Scientist: Which surface does this small helical binder cover on its target, a radical SAM domain protein from Desulfovibrionaceae?

Target: MFEIPYVEIHTVDHCNNNCRWCHNYSPFCPEKEYEPRDYFPGLDILNGENFHLGAISLMGGEPFLHSDITRFAFQIYERYKRPMVITSNGFWLSEEAVRAYKDLWQLMSLVKISRYPTIEKRLGGYEEAYRIAMLIKEYNPHVRIQFPQKSIFNKLETFDQPREVKRFCGNSHCMALLRDMTVHRCGAGGYQRFAPEGMLSEGFKNCPHMSYDLKSFDYHDFVLWRSRFPLEACSYCNFSDRTPSVGWKVEKGHKPFNTDYELAYHYNLAKSMVIQENLEDAQRRAEFIRCNYGELPQVDVINGLVASQHGDMAGSLKAFSSALQKDSNNPDAKYFLDLLS

Starting binder: GYTLEQFKKFMDKLLSYEMPGFDENKELQNALKNIETLEDLKKFFEILLNSTDNDFMSIRSVEMLDLIDKAEKDGSMTLEEVVSKYIRIMMKYF

Colleague: It lies across strands bearing the target's Tyr6, Val85, Leu110, Lys112, Arg144 and Gln146, and extends to nearby Phe168 and His173. All structures and outcomes here are computed, so experiments might disagree.

Scientist: Each candidate mutates the parent sequence, the best binder so far. What does Glu18→Lys/Asp53→Gly do?

Colleague: It ranks lower. In the parent, Glu18 of helix 1 hydrogen-bonds to the target's His173, and loop residue Asp53 pairs with the target's Lys150. The candidate has no reliable placement, but reversing one charge and deleting the other plausibly disrupts these contacts.

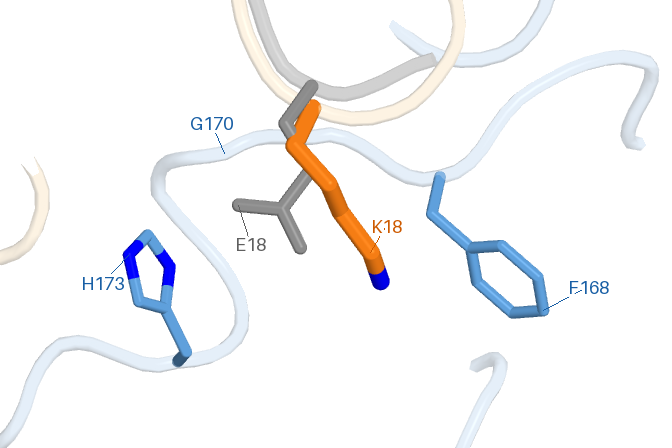
Glu18→Lys near the target's Phe168 and His173, with old side chains gray, new ones orange and target residues blue. Dashes in these pictures mark polar contacts in a single prediction; the description keeps to bonds found in a majority of the models.

Scientist: And Thr52→Val/Tyr93→Ile?

Colleague: It comes out behind in the prediction, with its position uncertain. Loop residue Thr52 bonds to the target's Gln146 through its backbone, which valine retains. Tyr93, in helix 5, rests against the target's Glu3 and Pro5, where branched isoleucine may fit less well than a ring.

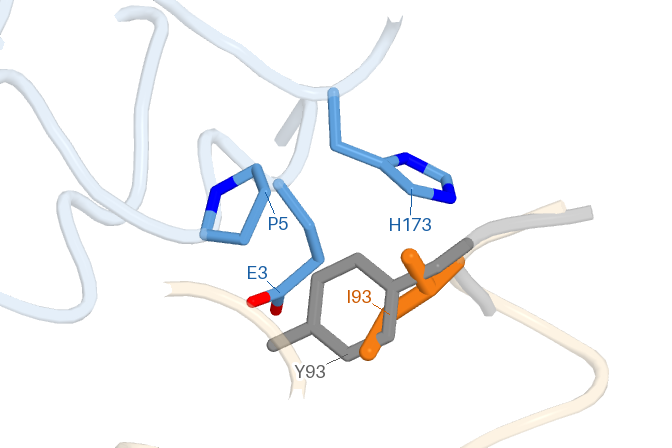
Tyr93→Ile, overlaid on the parent's pose, near the target's Glu3, Pro5 and His173.

Scientist: What about Asp55→Gly/Ile59→Thr/Asp66→Gln?

Colleague: Predicted affinity decreases. Along helix 4, Asp55 and Asp66 form salt bridges with the target's Lys112 and Arg144, while Ile59 nestles against its Tyr6, Ala55 and Val85. No clear pose emerges, though the mutations remove both charges and some hydrophobic bulk.

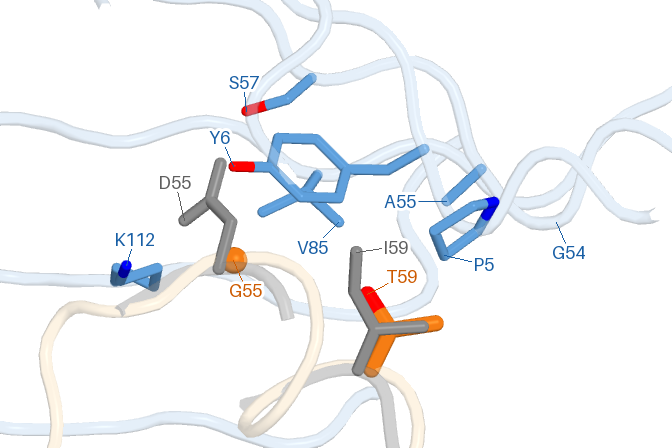
Asp55→Gly/Ile59→Thr, overlaid on the parent's pose, near the target's Tyr6, Val85 and Lys112.

Scientist: How does Glu18→Tyr/Asn50→Gln fare?

Colleague: It ranks higher and becomes the parent sequence. Asn50, in helix 3, hydrogen-bonds to the backbone of the target's Phe147; the longer glutamine reaches that of Ile145 too. Tyr18 keeps glutamate's contact with the target's Phe168 but loses the His173 bond. Glutamine's reach may outweigh that loss, though neither mutation is tested alone.

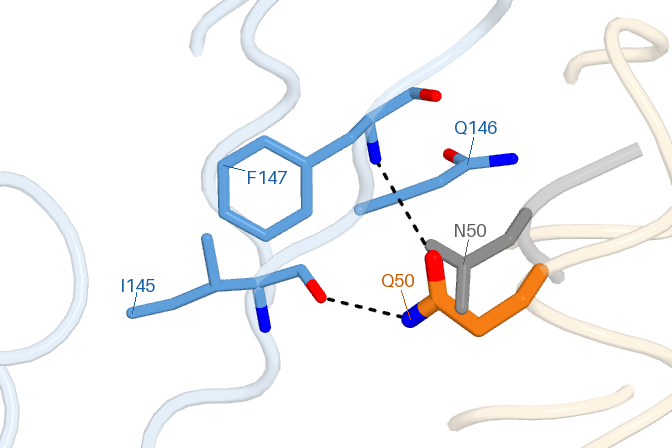
Asn50→Gln beside the target's Ile145, Gln146 and Phe147.

Scientist: What happens with Ile59→Val/Asp69→Asn?

Colleague: Predicted affinity decreases sharply, and the docking is unresolved. Valine offers less to the hydrophobic patch under Ile59, and asparagine lacks the charge that pairs Asp69, in helix 4, with the target's Arg144. Either could matter.

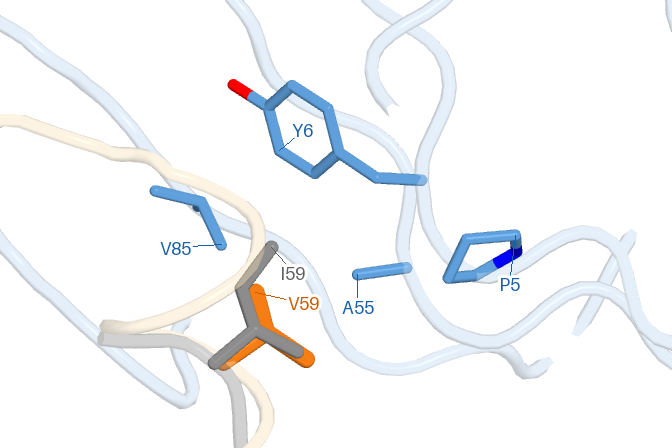
Ile59→Val near the target's Tyr6, Ala55 and Val85.

Scientist: And Lys26→Glu/Gln50→Asn/Asp53→Gly?

Colleague: That falls far behind in the prediction, without a dependable pose. Lys26, in helix 2, has no lasting target contact. The other mutations undo the lengthening at position 50 and remove the partner of the target's Lys150, which seem likelier causes.

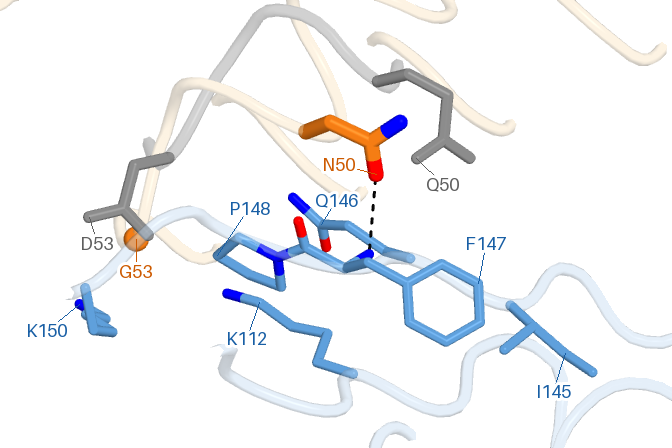
Gln50→Asn/Asp53→Gly near the target's Ile145, Phe147 and Lys150.

Scientist: How about Gln50→Tyr/Phe56→Val/Leu65→Gln?

Colleague: It ranks much lower. Tyrosine lacks the amide that bonds to the target's backbone. In helix 4, Phe56 leans on the target's Pro5 and His173, and Leu65 on its Arg144. Smaller or polar replacements may cover these poorly, but their placement is uncertain.

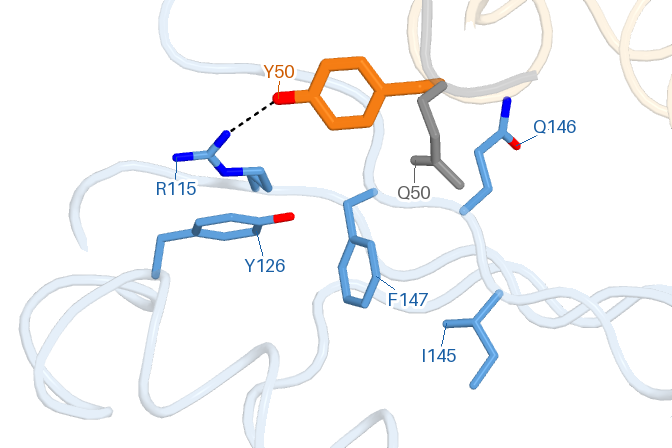
Gln50→Tyr near the target's Ile145, Gln146 and Phe147.

Scientist: What does Asp55→Lys/Val62→Phe give?

Colleague: It is expected to reduce affinity greatly. Lysine would bring a positive charge toward the target's Lys112. Val62, in helix 4, fits against the target's Leu110 and Arg144, where phenylalanine may be too large. Without a settled pose, both explanations are inferences.

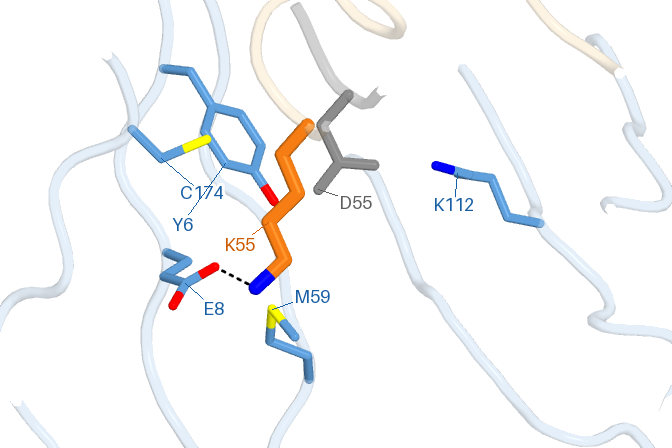
Asp55→Lys near the target's Tyr6, Glu8 and Lys112.

Scientist: And Asp53→Glu/Asp55→Tyr?

Colleague: This one also ranks far lower, with no trustworthy arrangement. Glutamate keeps the charge facing the target's Lys150 but lengthens its reach. Tyrosine gives up the salt bridge to the target's Lys112 and might crowd its Tyr6.

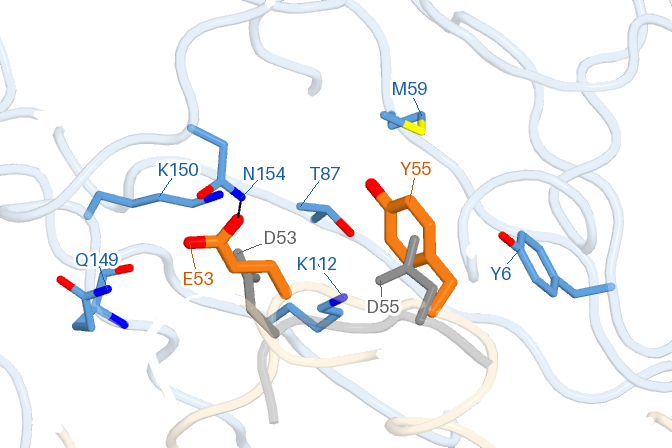
Asp53→Glu/Asp55→Tyr near the target's Tyr6, Lys112 and Lys150.

Scientist: What about Tyr18→Phe/Ile59→Lys?

Colleague: Predicted affinity drops steeply, and the binder's position is unclear. Phenylalanine keeps a ring to face the target's Phe168, so I suspect the lysine, which would put a charge on the hydrophobic patch around the target's Val85.

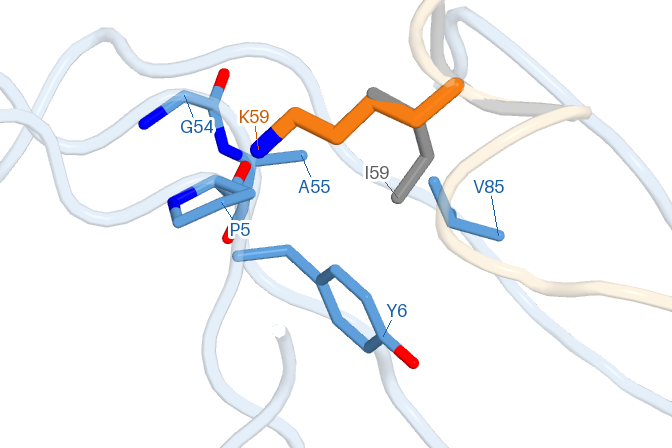
Ile59→Lys, overlaid on the parent's pose, near the target's Tyr6, Ala55 and Val85.

Scientist: How does Glu63→Asn/Asp69→Glu/Tyr93→His compare?

Colleague: It comes out ahead in the prediction and is carried forward. Position 63, in helix 4, has no steady target contact either way, and Glu69 keeps the bridge to the target's Arg144. His93 stays against the target's Glu3 and Pro5, trading tyrosine's Glu3 hydrogen bond for one from its backbone to the target's His173. The binder's Tyr18 now bonds to His173 too, although Leu65 loses its backbone bond to Arg144. A better fit around His173 may explain the gain.

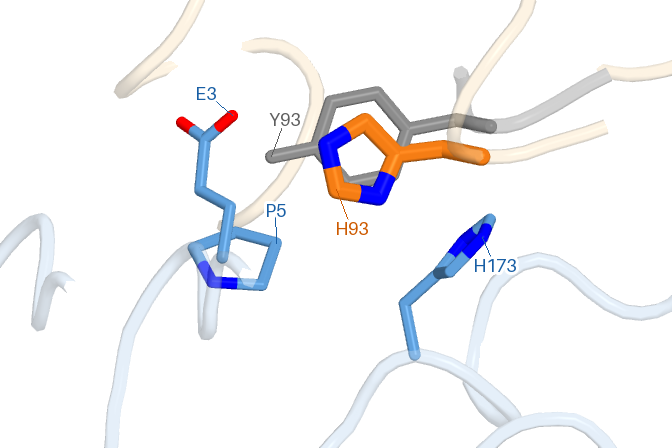
Tyr93→His beside the target's Glu3, Pro5 and His173.

Scientist: And Leu49→Phe/Glu69→Leu/Phe94→Val?

Colleague: It ranks far lower and cannot be placed reliably. Leu49, in helix 3, lies against the target's Gln146, where a ring might crowd. Leucine at 69 cannot form the salt bridge, and valine shrinks the terminal Phe94, which covers the target's Phe168 and His173.

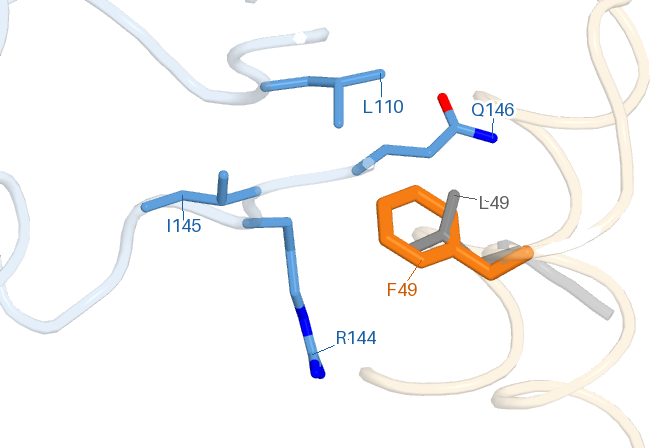
Leu49→Phe near the target's Arg144, Ile145 and Gln146.

Scientist: What comes of Asp53→Leu/Val62→Trp/Leu65→Met?

Colleague: A large decrease in predicted affinity, with the pose in doubt. Leucine cannot pair with the target's Lys150, and tryptophan may overfill the space by its Leu110. Methionine seems a milder change against the target's Arg144.

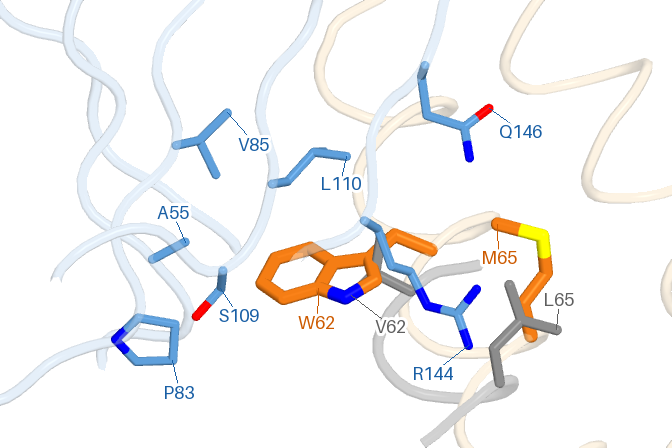
Val62→Trp/Leu65→Met near the target's Leu110, Arg144 and Gln146.

Scientist: What about Ile59→Val/Asp66→Glu?

Colleague: It comes out far behind in the prediction. Val59 still meets the target's Tyr6 and Ala55 but no longer its Val85. Glu66 loses aspartate's bridge to the target's Arg144 and only grazes its Ser109. The binder's Tyr18 also loses its His173 bond. Side-chain length apparently matters even when the chemistry is conserved.

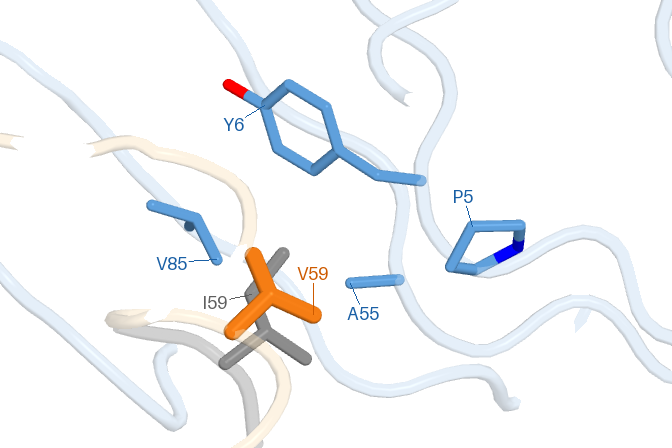
Ile59→Val beside the target's Tyr6, Ala55 and Val85.

Scientist: And Asp23→Glu/Glu69→Asp/Phe94→Gln?

Colleague: It is expected to reduce affinity substantially, and no firm pose results. Loop residue Asp23 has no stable target contact in the parent, and aspartate at 69 bridges to the target's Arg144 in earlier designs. That makes losing the ring against the target's Phe168 and His173 the likeliest cause.

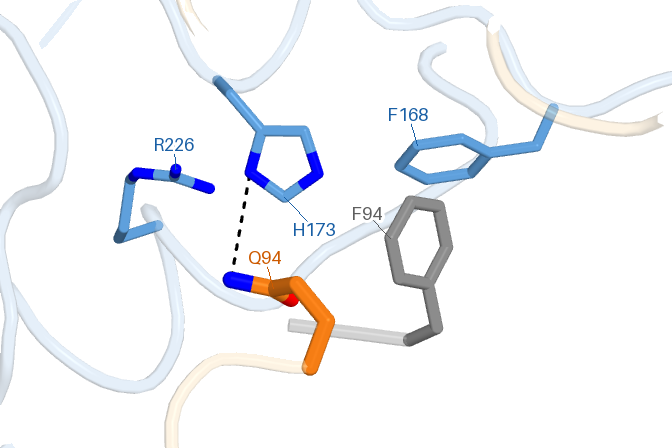
Phe94→Gln near the target's Phe168 and His173.

Scientist: What does Asp55→Gln/Arg60→Gln do?

Colleague: Predicted affinity increases, and both mutations are kept. Asp55 pairs with the target's Lys112 but also sits near its negative Glu8. Neutral Gln55 stays against the target's Tyr6 and hydrogen-bonds to its Ser57 and Lys112, probably relieving that repulsion. Gln60, in helix 4, gives up arginine's bridge to the target's Glu3 and just brushes its Pro5, so contacts suggest no benefit there.

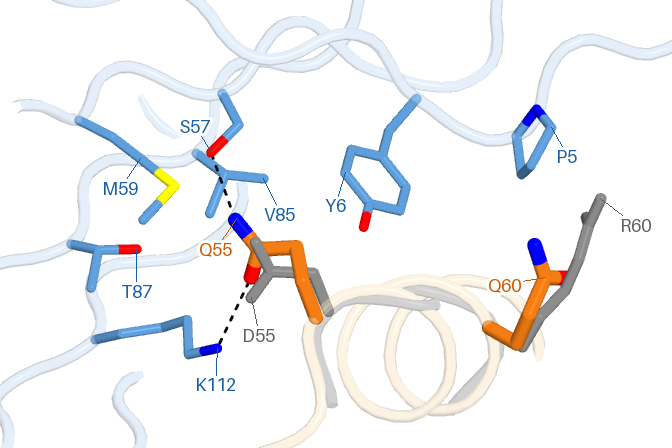
Asp55→Gln/Arg60→Gln near the target's Pro5, Tyr6, Ser57 and Lys112.

Scientist: Which design is best overall?

Colleague: That one. It ranks far higher than the start, has a confidently predicted interface, and carries Glu18→Tyr/Asn50→Gln/Asp55→Gln/Arg60→Gln/Glu63→Asn/Asp69→Glu/Tyr93→His.

Final binder: GYTLEQFKKFMDKLLSYYMPGFDENKELQNALKNIETLEDLKKFFEILLQSTDNQFMSIQSVNMLDLIEKAEKDGSMTLEEVVSKYIRIMMKHF

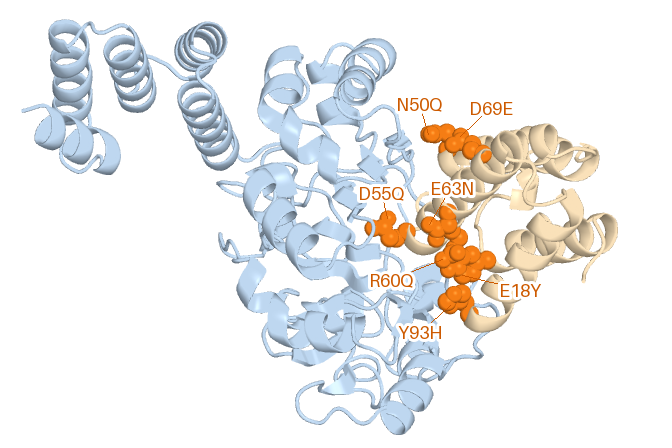
The final complex, with the target pale blue, the binder pale orange and side chains that differ from the start as orange spheres.

Scientist: So what does this target want from a binder?

Colleague: The predictions favor a closely fitted hydrophobic center, with binder Ile59 on the target's Tyr6, Ala55 and Val85, and binder Val62 on its Leu110. Around that, they favor binder Asp66 and Glu69 for the target's Arg144, and binder Asp53 for its Lys150. Glutamine suits position 50, reaching the target's backbone, and position 55, between opposite target charges. The binder's Tyr18, Phe56, His93 and Phe94 supply rings around the target's Pro5, Phe168 and His173.

Because mutations always come in groups, individual roles remain inferred. Still, the predictions argue against shrinking or charging position 59, enlarging 62, lengthening 66, removing the acids at 53 and 69, or giving up those rings.